The target was a DUF4352 domain-containing protein from Streptomyces lavendulae.

Target sequence: MAEFAEVSAKFTVVVLAYSQPVEGPQPPDRATLGGDVWATVEVKVCNTEGKTFAVSQFPWSLAYEDGTRIKVTGLNGGDLPKPEFPSVGEAVRQGDCVRGKIPYPVPGDKRPARIVYAPEALQEPLDWVVPAS

Starting minibinder sequence: HKRPELGPEISIKIKYTPEFRLNELRKQLEQFRKYWKHMENAKDYLKKLWKEIKRFENSKDEEIREEVKEMMEEVKEIYEEMKKESQ

A model of the two together, with the target as the first chain:
Amino acid sequence: MAEFAEVSAKFTVVVLAYSQPVEGPQPPDRATLGGDVWATVEVKVCNTEGKTFAVSQFPWSLAYEDGTRIKVTGLNGGDLPKPEFPSVGEAVRQGDCVRGKIPYPVPGDKRPARIVYAPEALQEPLDWVVPAS
Amino acid sequence: HKRPELGPEISIKIKYTPEFRLNELRKQLEQFRKYWKHMENAKDYLKKLWKEIKRFENSKDEEIREEVKEMMEEVKEIYEEMKKESQ
């Protein structure tokens, strides 16, 4: 019922890590997925005040210096890295947090410049700088 | 030892509406239609989408009810397509 009305929520968000390449899983098929290695972003979202809201992988993307973006594919499970951040959605009640990894098929010879968080509710996206390696 | 390299924890205040959640679910469904043939757990993902969309079916807002109806029909279409692929 609360999900059928406008609600206010205060939450915290942090990017804990970026990893490329990810060891273990079968490499993505470049022809199908557009990348030849897996990368992950590990994130944590906490509901600190207000009504329950849902979190998912979808508002998270990678931004490259040339202006290209890589969005989630929805792929989860199998031998992809754990713990998984919810793919479709998970309700986060006040006082609760959700933490997990989001996989991306990326070009093996490039690193993204930024990790972008742009949920529908924000007019201004948030960015975290990916360190050069 | 990698947390400081990716920046601080950020506090956000938002207004969350059913339209925002449904719009995200619509986009997830579009992405799923594009990639489901390559997903090992495609059926479980689609069941989760159905469940999340269905939560809005009894909204007092007619536009939301109509959007949910359209999305659930699309889920059914994809499910039928998945059944054909398994035959």

All structures and outcomes here are computed predictions, with no experiment behind them.

The first variant combined L6H and L25N in the binder and was far inferior by the score. Binder L6 had rested against target V15, A17 and P131, while helical L25 only grazed target V88. Both swaps replaced a hydrophobic side chain with a polar one, but the variant could not be placed reliably on the target, so contacts could not show which mattered.

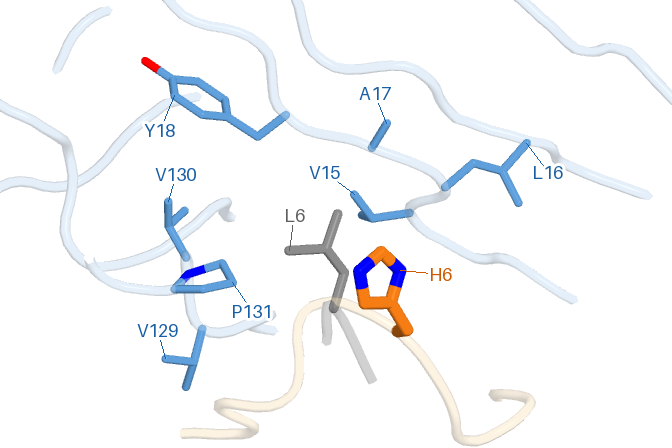
L6H near target V15, A17 and P131, with the variant laid onto the earlier pose, the old side chain gray, the new one orange and target residues blue. These views use one predicted model apiece and draw its polar contacts as dashes; only those that persist from model to model count as bonds in the text.

The calculation strongly disfavored R3E, E24H and F56W together. Binder E24, in the first helix, had hydrogen-bonded to target S56 and lain against F58. Binder F56 had touched target F4, and binder R3 had hardly reached the target. Again the binding mode was too uncertain to interpret, and the starting design was kept.

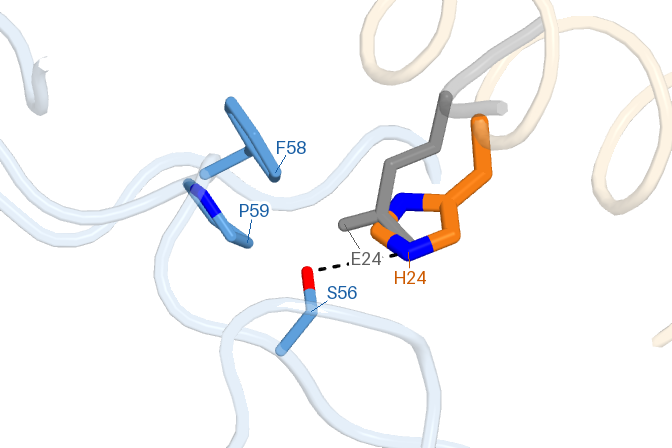
E24H beside target S56, F58 and P59.

E5P, P18A and E40N left the score essentially unchanged and were not kept. Binder loop residues P5 and N40 settled against target V14 and L16, and target G78, respectively. Binder position 18 traded target A5 for F4. These extra loop contacts brought no net benefit.

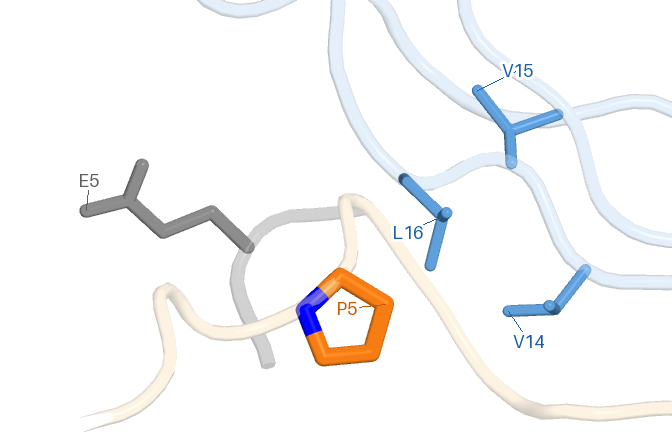
E5P near target V14, V15 and L16, with the old binder laid onto the new pose.

A variant with L6M, P8E and Y16F was predicted to stabilize the complex and became the best design so far. The longer binder M6 kept the leucine's contacts and also reached target Y18 and V130. Binder E8 made a backbone hydrogen bond to target W128. In the binder's second strand, F16 added target A9 and F11 to V7 and F53, a nonpolar patch that plausibly suited a ring without a hydroxyl. Any of these swaps could have contributed.

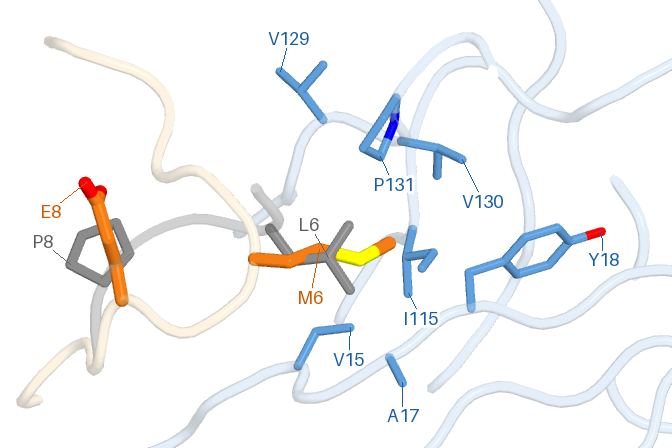
L6M and P8E, with target V15, A17, Y18, V130 and P131.

P4A with N23K was superior by the score, and both swaps were carried forward. In the binder's first strand, P4 had paired with the backbone of target V129, whereas A4 paired with D127 as well. Alanine has the backbone NH that proline lacks, which may have helped the strand dock. Binder K23 touched target E120 as the asparagine had, now with a complementary charge.

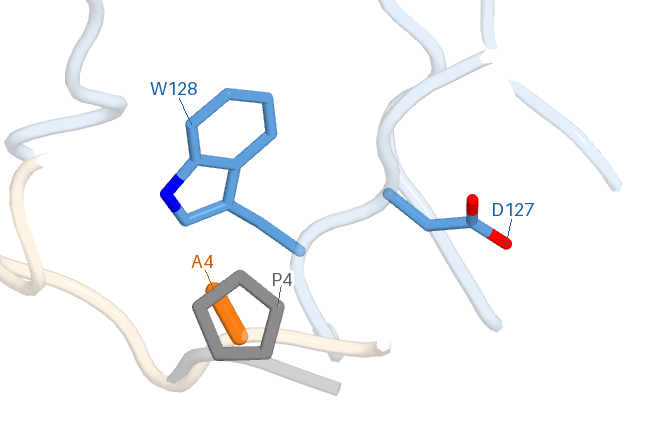
P4A beside target D127 and W128.

The calculation favored K2I, I14A and Y45K, which together gave the new best design so far. Binder K2 had only brushed target D127, but I2, a good strand former, paired with its backbone and lay against L126. Binder A14 kept its backbone pairing with target A9 while giving up P119, A121 and L122, and binder F16 now reached target A121. In the second helix, binder K45 stayed on target V88 and hydrogen-bonded to the G74 backbone. Better strand pairing may have outweighed the lost bulk, though no swap was tested alone.

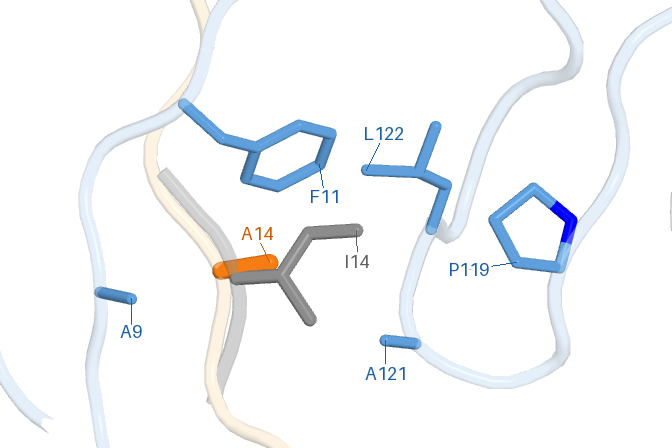
I14A among target A9, F11, P119, A121 and L122.

R3I with M6Q was neither favored nor disfavored, and was set aside. Binder position 3 lost a salt bridge to target D127 but also escaped the like charge of target R114, effects that may have cancelled. Binder Q6 moved from target V15, Y18, V130 and P131 to L16 and A17, suggesting that this position could tolerate a flexible polar side chain.

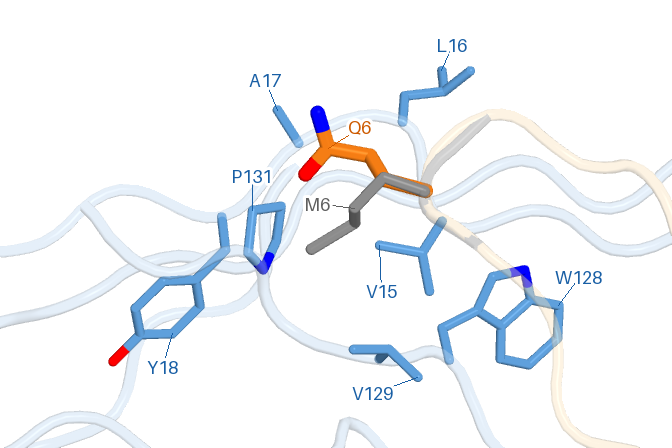
M6Q near target V15, L16, A17, Y18 and P131.

Pairing M6Y with F16I was predicted to destabilize the complex. Binder Y6 found plenty of contact, including target W128, but nearby binder A4 and E8 lost backbone hydrogen bonds to target V129 and W128. Binder I16 no longer reached target F11 or A121. The bulky tyrosine may have disturbed the backbone pairing, or the isoleucine may have underfilled its site.

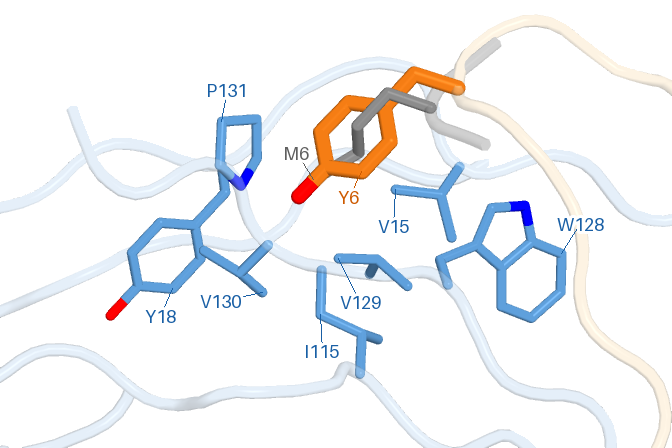
M6Y among target V15, Y18, W128, V130 and P131.

The variant carrying I12K and Q28L was inferior by the score. Binder K12 kept the strand pairing but brought a charge against hydrophobic target F11, L122 and L126. Binder L28 still touched target F58 and V88, yet could not make the glutamine's hydrogen bond to the V88 backbone. Binder E24 also lost its bond to target S56. Either swap was a plausible cause.

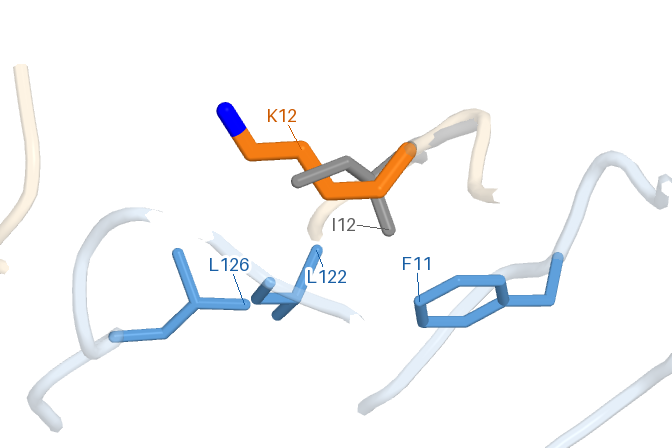
I12K facing target F11, L122 and L126.

I12A with K23G was disfavored by the calculation. The short binder A12 touched target F11 but fell short of L122, and binder G23 all but lost target E120. Glycine may also have loosened the first helix, since binder R21 lost its bond to target V88 and binder E24 let go of target S56 and F58.

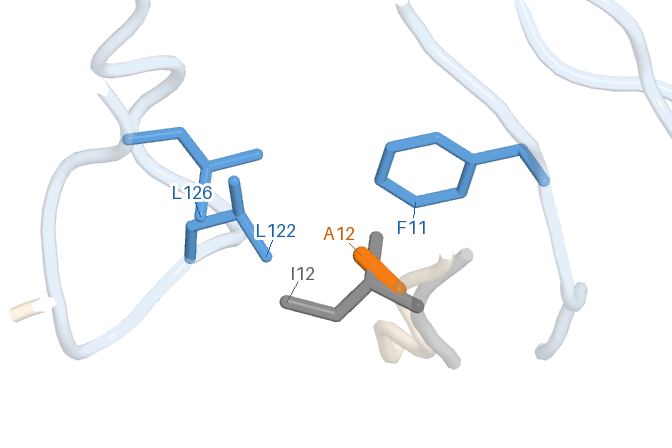
I12A facing target F11, L122 and L126.

E5D and F20M made no appreciable difference to predicted stability and were dropped. Binder position 5 remained at the fringe of the interface. Helical binder M20 covered target E120 and A121 as the phenylalanine had, so an aromatic ring seemed unnecessary there.

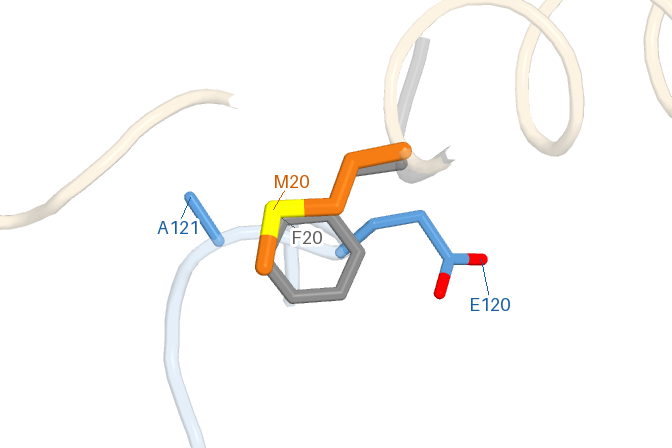
F20M beside target E120 and A121.

With M6P and R55P, the design was inferior by the score. Binder P6 retained only target P131, giving up V15, Y18 and V130. Binder P55 leaned on target F4, but put a proline into the second helix, where it would disrupt backbone hydrogen bonding. Binder R21 lost its bond to the target V88 backbone.

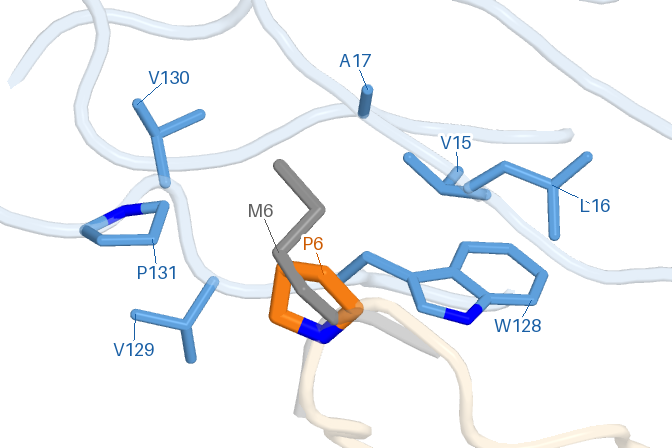
M6P near target V15, V130 and P131.

H1N and E5V scored level with the best design so far, which stayed in place. The binder's terminal residue lost its hydrogen bond to target D127, and binder V5 only grazed target W128. Neither side chain appeared to carry much of the interface.

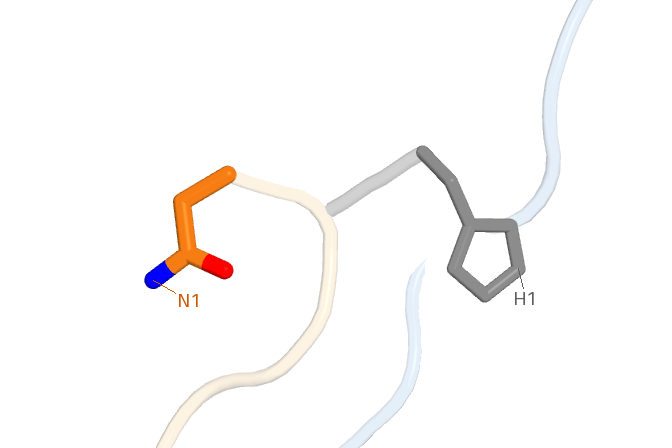
H1N, with the old binder laid onto the new pose and no target residue close enough to draw.

Combining E9A, S11E and R55P was predicted to destabilize the complex. Binder A9 still touched target V14, and binder E11 gained contact with target K10 and T12, so these local contacts did not explain the drop. Binder R21 again lost its bond to target V88. As R55P was shared with an earlier inferior variant, the helical proline was the likeliest cause, although it was never isolated.

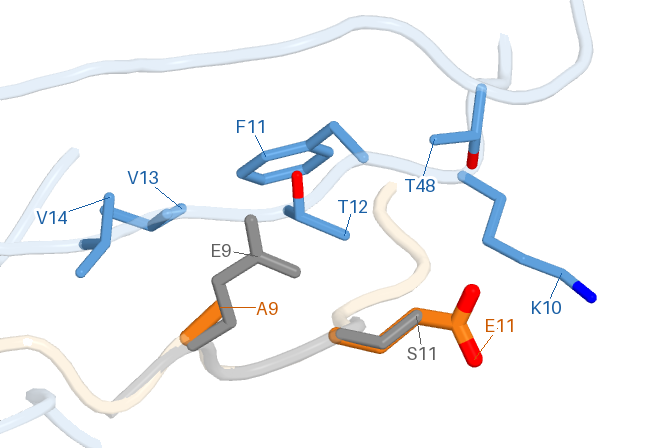
S11E and E9A along target K10, F11, T12, V13 and V14.

The calculation was indifferent to I10V, I12L and Q31S, and they were not kept. Binder V10 preserved contact with target L126 and W128, and binder L12 lay against target F11, L122 and L126. Both kept their strand pairing, consistent with these sites accepting similar aliphatic side chains. Binder S31 hydrogen-bonded to the backbone of target T73 instead of V72.

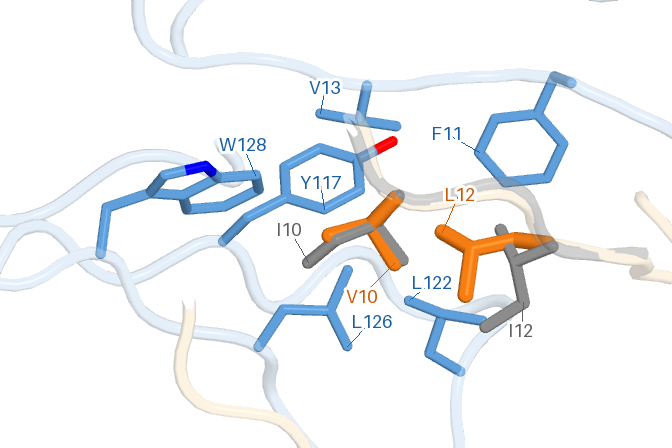
I12L and I10V against target F11, V13, L122, L126 and W128.

K15R with M39Q was favored by the calculation, and both swaps were kept. Binder R15 preserved the lysine's salt bridge to target E6. Binder M39, in the loop between the helices, had touched target G74 and L75. The glutamine stayed on L75 and hydrogen-bonded to both the side chain and backbone of target N76, while binder Y35 and H38 also closed in on target L75. These new contacts point to M39Q, though its effect was not separated from that of K15R.

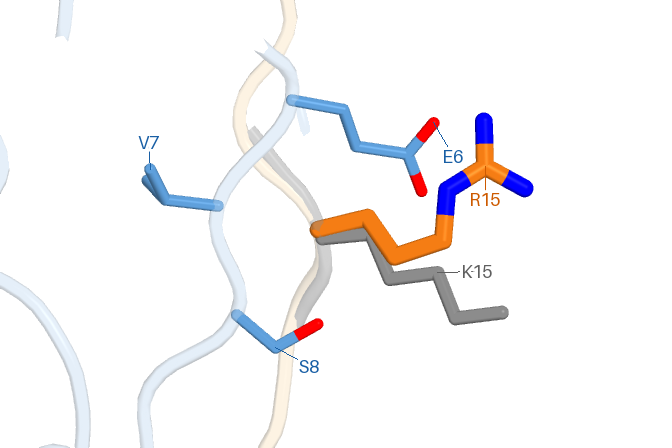
K15R beside target E6, V7 and S8.

That variant was the best overall, far superior to the start by the score and with a confidently predicted interface. It carried K2I, P4A, L6M, P8E, I14A, K15R, Y16F, N23K, M39Q and Y45K.

Final sequence: HIRAEMGEEISIKARFTPEFRLKELRKQLEQFRKYWKHQENAKDKLKKLWKEIKRFENSKDEEIREEVKEMMEEVKEIYEEMKKESQ

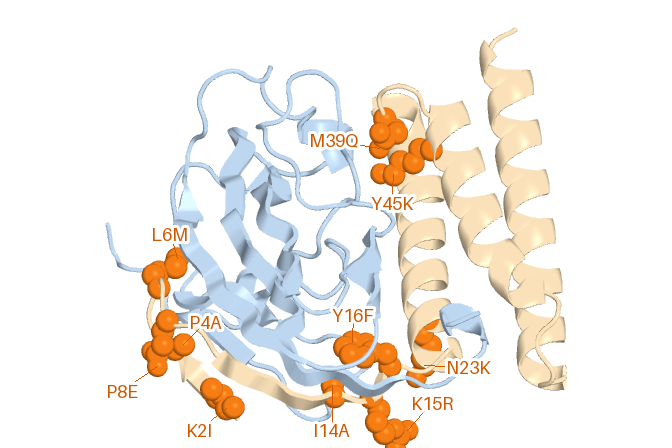
The whole final complex, with the target pale blue, the binder pale orange and the side chains that differ from the start as orange spheres.

The predictions favored a binder that paired with two target strands: binder positions 2 and 4 with target D127 and V129, and binder positions 10 to 16 with the stretch from target V13 back to V7. Along these strands they favored isoleucine at binder position 2, alanine at 4 and 14, medium aliphatic side chains at 10 and 12, a positive charge at 15 facing target E6, and phenylalanine at 16. Binder position 6 did well with a flexible side chain such as methionine.

On the helical side, the favored designs placed binder lysines 23 and 27 near target E120. They also offered hydrogen-bonding side chains at binder positions 24, 28, 39 and 45 to target S56, the V88 backbone, N76 and the G74 backbone, respectively. Since all swaps were tried in combination, the warnings are tentative: the predictions argued against proline or glycine within the helices, lysine or alanine at binder position 12, a ring at 6, a smaller side chain at 16, and loss of the polar groups at 24 and 28.